Designing an antibody Fv against a gene transfer agent family protein

The target, a gene transfer agent family protein from Hyphomicrobiales: MTAIKSPVHRAFFGDKDYDFSLAPELIDELERLTGCGVGKLCKRFFAGDFGFREVLNIIRLGLIGGGETPKAAASLVAAYGERRPIMETYPLAVAILETLALGKATNTEEEG

The starting Fv: VH: EVQLQQSGAELVRPGASVKLSCTTSGFPGTHYTIHWVKQRPEQGLEWIGRLDVSDGDTKYDPKFQGKATITVDTSSNTAYLHLSSLTSEDTAVYYCDGVLALGTMSYWGPGTSVTVSS VL: DIVMTQSPSSLTVTTGEKVTMTCKSSQSLYVSFIDMNLLTWYQQKPGQSPKLLIYWASTRYSGVPDRFTGSGSGTDFTLSISGVQAEDLAVYYCQNLRNEPHTFGAGTKLELK

Co-folded model of the target and the binder:
């Protein structure tokens, strides 16, 4: 009843569909890793201004928030993210951040 | 290079249905949304709805609920707009628009003309 | 639903003039978390599909001439064209991307005298 639910993006990554979510503690870690407030990070990513490691960290932390263990998330990113063309991973990171910023892209339901 | 191709013009009778297609190329994977937009002759643009290619989720403007259905076949990168129970009010050009990054990237197809004639 | 109101419905101008058109939304399009206004401007030339002109209220899309300027925030937005050229004859639409449905304004038609 008072459980806090972070918005979830579900998408294919590597071998199957995964849930991606950035809960508050993961946002804290993302800000620490990037040195950038998450609002500014979102704006940068939507404008195509991103770092290689930033992309991978968003995906990895998203996987953790989606239910993967930290070890499993790191393994998935290593297997399916680190050596892939950046245009395969960057749009996924954008989608995770879009979901964080506005909920699912269609979040017109009750806010509050 | 991102490109959207749309199916050819349709001439249909009232009460029939039509299924329009929009094939995308150059989008990276499935991390984008396909939006459909209606434009009646000499009139403005109306947002019909969109489909999130990543998970198949859809949303429609309430006035198109029951009229329009948006689907996708990811194996062919083709989105579809199904319009049912056609009337003269459905005579329009229908555009598909591929969107990502909160609209910083928006790529429009050429439009498909649908004419509903008795 | 967010109602988008554009004015004027048409403008008739001479090449070289400055034109200004407005778009008002019934609700704020501002998203404080990312400090952005989710308002997009499109240009539609006769017989063509709409083309992205300005996103986030004020950022020109790649390749758009700097004579096009978007401004405003919240509920009040403006598109200006300094030094109108013949190729700018089009209908200009604003669209809300803040909430679904992503409603359009009715458009402003730019014509030459």

The site spans two helical stretches of the target, one around Phe46 and one from Tyr90 to Leu102, along with a strand carrying His9, Arg10 and Ala11. Residues are numbered sequentially along each chain, and those marked VH or VL belong to the antibody. All structures and outcomes here come from prediction rather than measurement, so real binding may differ.

In CDR-H3, VH Leu102 rests against target Phe46, Glu98 and Leu102, while VH Thr104 touches Phe46 and hydrogen-bonds to its backbone. What does VH L102A + T104R do? The pair is predicted to boost binding and becomes the current lead. The alanine keeps Phe46 and a backbone hydrogen bond to Glu98, and the arginine preserves threonine's contacts while adding Ala47. Longer reach may help, though neither mutation can be credited separately.

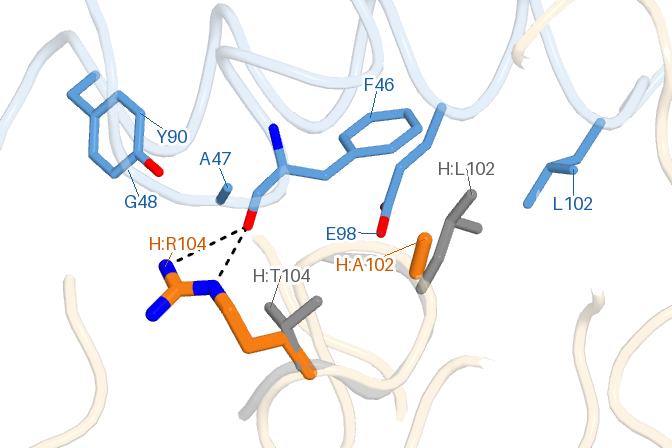
VH L102A + T104R near target Phe46, Ala47 and Glu98, with old side chains gray, new ones orange and target residues blue. Throughout, dashed lines are the polar contacts of just the one model drawn; the text counts only contacts that most of the models share.

VH Ala102 now lies against target Phe46, its backbone bonded to Glu98. How does VH A102S fare? It comes out far behind in the prediction and is dropped. The model cannot place this variant reliably, so there are no contacts to interpret. Possibly a hydroxyl is costly beside the nonpolar ring.

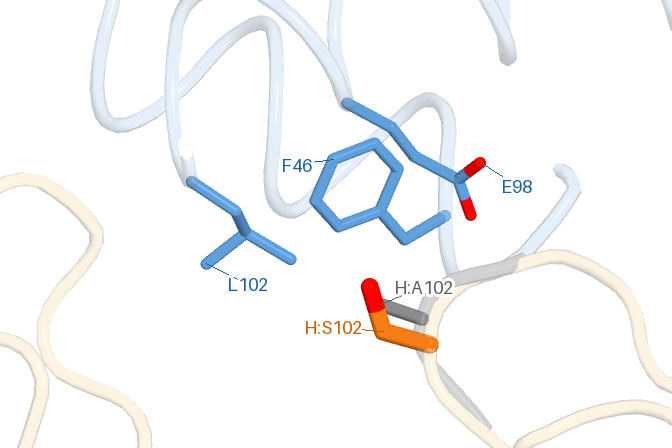
VH A102S with target Phe46, Glu98 and Leu102.

In CDR-H2, VH Ser54 hydrogen-bonds to the backbone of target Arg10 and touches Ala11, and VH Asp57 meets Lys104. What follows from VH S54E + D57A? The predicted effect is negative, so the current lead stands. The glutamate bonds to target His9 instead, the alanine finds no lasting partner, and VH Asp55 loses Arg10. A short polar residue may fit the strand better, but losing the aspartate could matter as much.

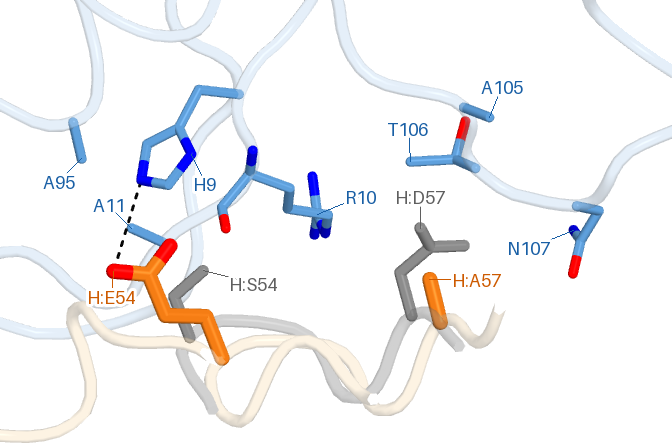
VH S54E + D57A with target His9, Arg10 and Ala11.

VH Asp52 forms a salt bridge with target Lys104. What happens with VH D52W? It is predicted to boost binding greatly and is carried forward. The tryptophan lies against target His9 and Ala95, and VH His31 gains a hydrogen bond to His9, although CDR-L1 gives up contacts with Leu100 and Ala101. A broad ring bridging strand and helix is probably worth more than the salt bridge.

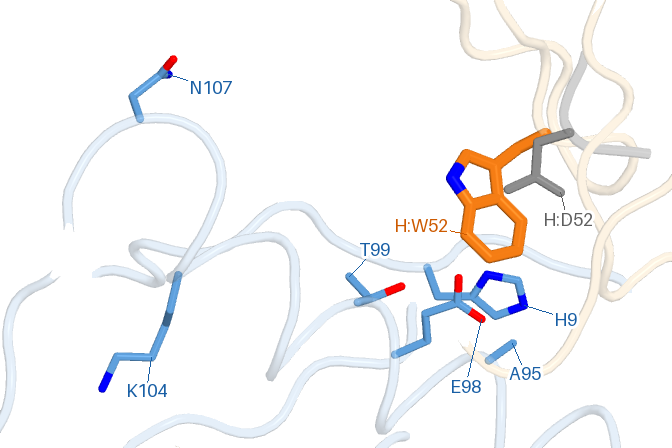
VH D52W with target His9, Ala95, Glu98 and Lys104.

VL Trp56, in CDR-L2, covers target Phe46 and Ala47. Does VL W56M make a difference? Predicted binding is about the same, and the tryptophan stays. Methionine keeps Phe46 but not Ala47, suggesting that a flexible nonpolar chain can supply the contact that matters.

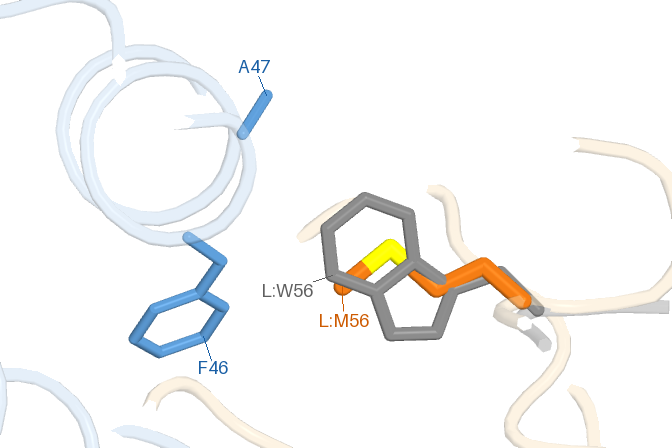
VL W56M with target Phe46 and Ala47.

VH Trp52 contacts target His9 and Ala95, with VH Ser54 at Arg10 and Ala11. How does VH W52Y + S54Y compare? It is predicted to diminish binding sharply and is discarded. VH Tyr52 meets target Lys104 instead, while VH Tyr54 touches His9 and lacks serine's backbone bond. The links from VH His31 to His9 and VH Asp55 to Arg10 also disappear. Aromatic character alone seems insufficient, though either tyrosine could be responsible.

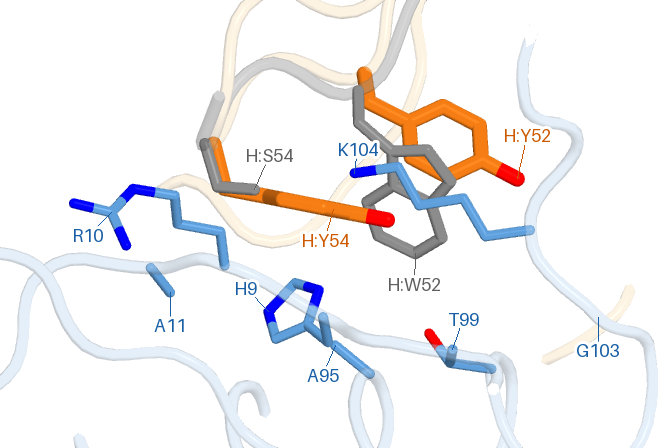
VH W52Y + S54Y with target His9, Arg10, Ala11, Ala95 and Lys104.

VH Ala102 still touches target Phe46 and bonds to Glu98. What does VH A102S do with VH Trp52 present? It comes out behind in the prediction, and alanine remains. Serine retains Phe46, but the backbone bond to Glu98 is gone. Leucine and alanine both made that bond, so a nonpolar side chain may seat the loop better.

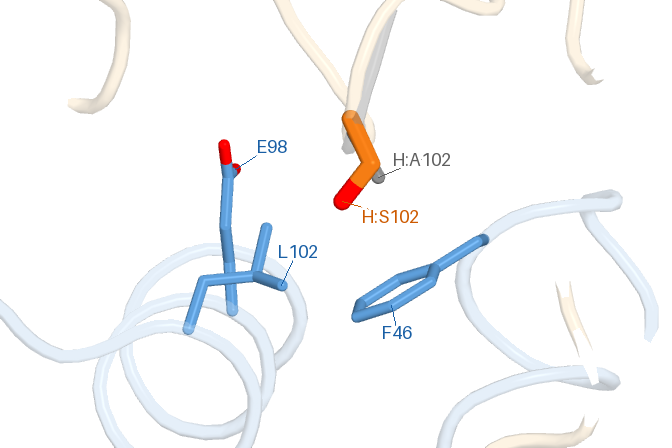
VH A102S with target Phe46, Glu98 and Leu102.

VH Leu100 only grazes target Glu98, and VL Val31 has no consistent partner at this stage. What comes of VH L100F + VL V31A? The predicted effect is positive, making this the current lead. The phenylalanine settles against target Tyr90, Pro91 and Val94, and VL Phe33 regains Leu100, while the alanine stays clear of the target. A ring on that hydrophobic helix face is the likelier cause, but the step does not separate the two mutations.

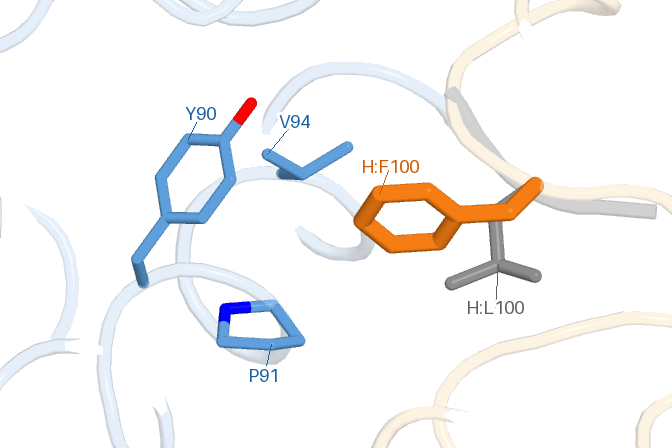
VH L100F with target Tyr90, Pro91 and Val94.

VL Leu38, in CDR-L1, touches target Leu102. What is the effect of VL L38Y? The design falls far behind in the prediction and is set aside. Tyrosine still reaches Leu102, and VL Phe33 loses target Leu100. The larger side chain may displace the loop, although the contacts hardly explain so large a drop.

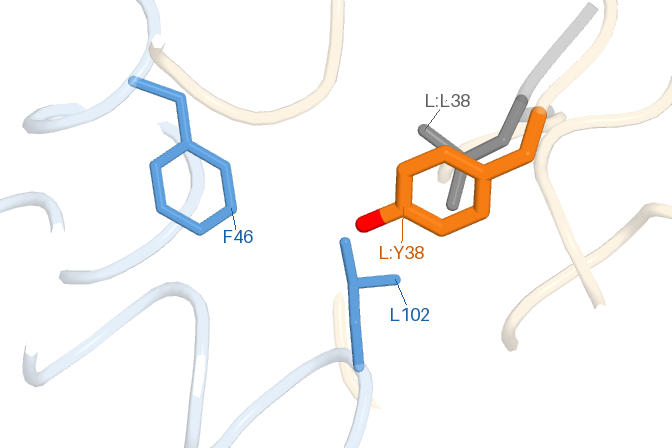
VL L38Y with target Phe46 and Leu102.

VH Trp52 now contacts target His9, Ala95 and Glu98, and VL Phe33 sits among Val38, Leu100 and Ala101. How does this step, VH W52P + VL F33Q, turn out? The predicted effect is strongly negative, and both rings are kept. Proline makes no stable contact, glutamine merely brushes target Gly39, and VH Phe100 loses Tyr90. Giving up two well-packed aromatic groups probably explains the loss, in unknown shares.

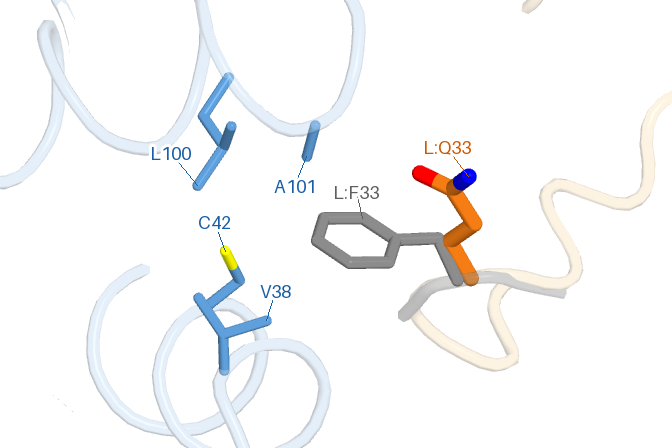
VL F33Q with target Val38, Cys42, Leu100 and Ala101.

VH His31, in CDR-H1, leans on target Pro91 and Leu92, while VL Ala31 has no regular contact. Does VH H31N + VL A31P change anything? The prediction is essentially level, so the current lead holds. Asparagine keeps both contacts, adds target Ala95 and hydrogen-bonds to His9, and the proline stays off the target. Extra contacts need not improve a design, perhaps because a new hydrogen bond only replaces one to water.

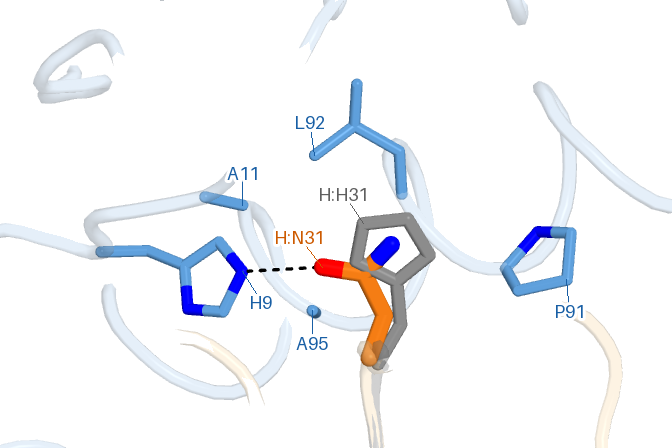
VH H31N with target His9, Pro91, Leu92 and Ala95.

With VH His31 on target Pro91 and Leu92, and VL Met36 on Lys43 and Phe46, what does VH H31Q + VL M36I bring? Predicted binding hardly moves, and neither mutation is adopted. Glutamine keeps histidine's partners and bonds to target His9, while isoleucine retains only Lys43. Both positions appear tolerant, unless a gain and a loss cancel.

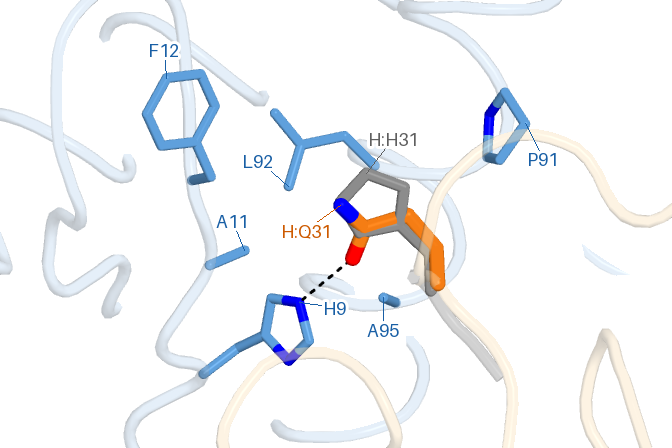
VH H31Q with target His9, Pro91 and Leu92.

VH Arg104 lies along target Phe46 and Ala47, hydrogen-bonding to the Phe46 backbone and now to Tyr90, and VL Leu38 meets Leu102. What about VH R104L + VL L38Y? Binding is predicted to diminish greatly, leaving the current lead in place. The new leucine touches Phe46 but cannot form either side-chain bond. The tyrosine keeps Leu102, and VL Asp35 loses its salt bridge and backbone bond to target Lys43. Since VL L38Y alone did similar harm, the cost of removing arginine is unclear.

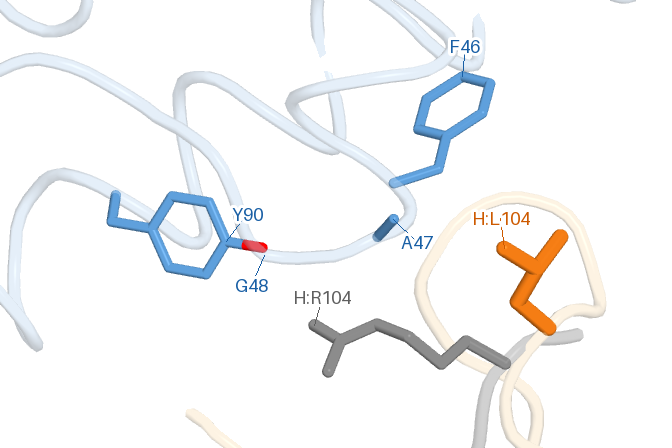
VH R104L with target Phe46, Ala47 and Tyr90.

VH His31 touches target Pro91 and Leu92, and VH Trp52 spans His9, Ala95 and Glu98. Where does VH H31G + W52I land? It comes out behind in the prediction and is not kept. Glycine barely reaches Pro91 and Ala95, and isoleucine has no persistent contact. Both presumably leave target surface uncovered, and hydrophobicity alone does not seem to reproduce tryptophan's fit.

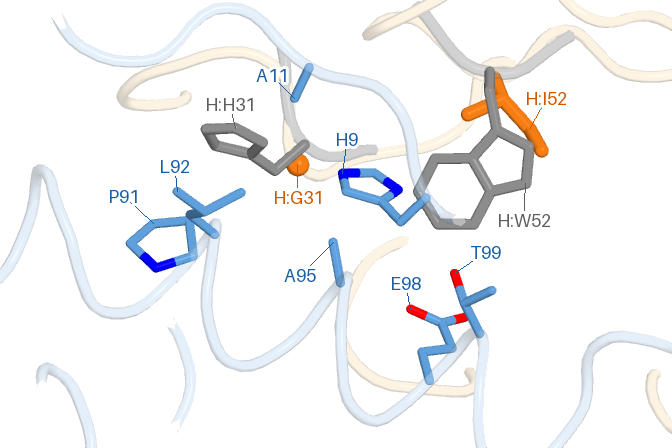
VH H31G + W52I with target His9, Pro91, Leu92, Ala95 and Glu98.

The best design overall carries VH D52W + L100F + L102A + T104R and VL V31A. It comes out far ahead of the start in the prediction, with a confidently modelled interface.

Its sequence: VH: EVQLQQSGAELVRPGASVKLSCTTSGFPGTHYTIHWVKQRPEQGLEWIGRLWVSDGDTKYDPKFQGKATITVDTSSNTAYLHLSSLTSEDTAVYYCDGVFAAGRMSYWGPGTSVTVSS VL: DIVMTQSPSSLTVTTGEKVTMTCKSSQSLYASFIDMNLLTWYQQKPGQSPKLLIYWASTRYSGVPDRFTGSGSGTDFTLSISGVQAEDLAVYYCQNLRNEPHTFGAGTKLELK

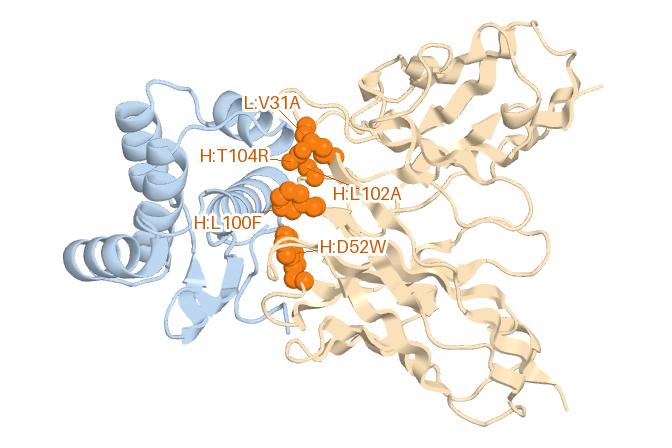
The final complex, with the target pale blue, the Fv pale orange and side chains that differ from the start as orange spheres.

The predictions favor aromatic rings on three patches of this target: VH Trp52 across His9, Ala95 and Glu98, VH Phe100 on Tyr90, Pro91 and Val94, and VL Phe33 among Val38, Leu100 and Ala101. The tryptophan has the clearest support, having been introduced alone. Around target Phe46, they favor a small nonpolar residue at VH 102, its backbone bonded to Glu98, and a hydrogen-bond donor such as arginine at VH 104. VH Ser54 holds the Arg10 backbone, VL Asp35 pairs with Lys43, and VL Leu38 meets Leu102.

There appears to be room for histidine, asparagine or glutamine at VH 31, for methionine at VL 56, and for variation at VL 31 and VL 36. The predictions argue against serine at VH 102 and tyrosine at VL 38 and, on the weaker evidence of paired mutations, against replacing VH Trp52 or VL Phe33 or enlarging VH Ser54.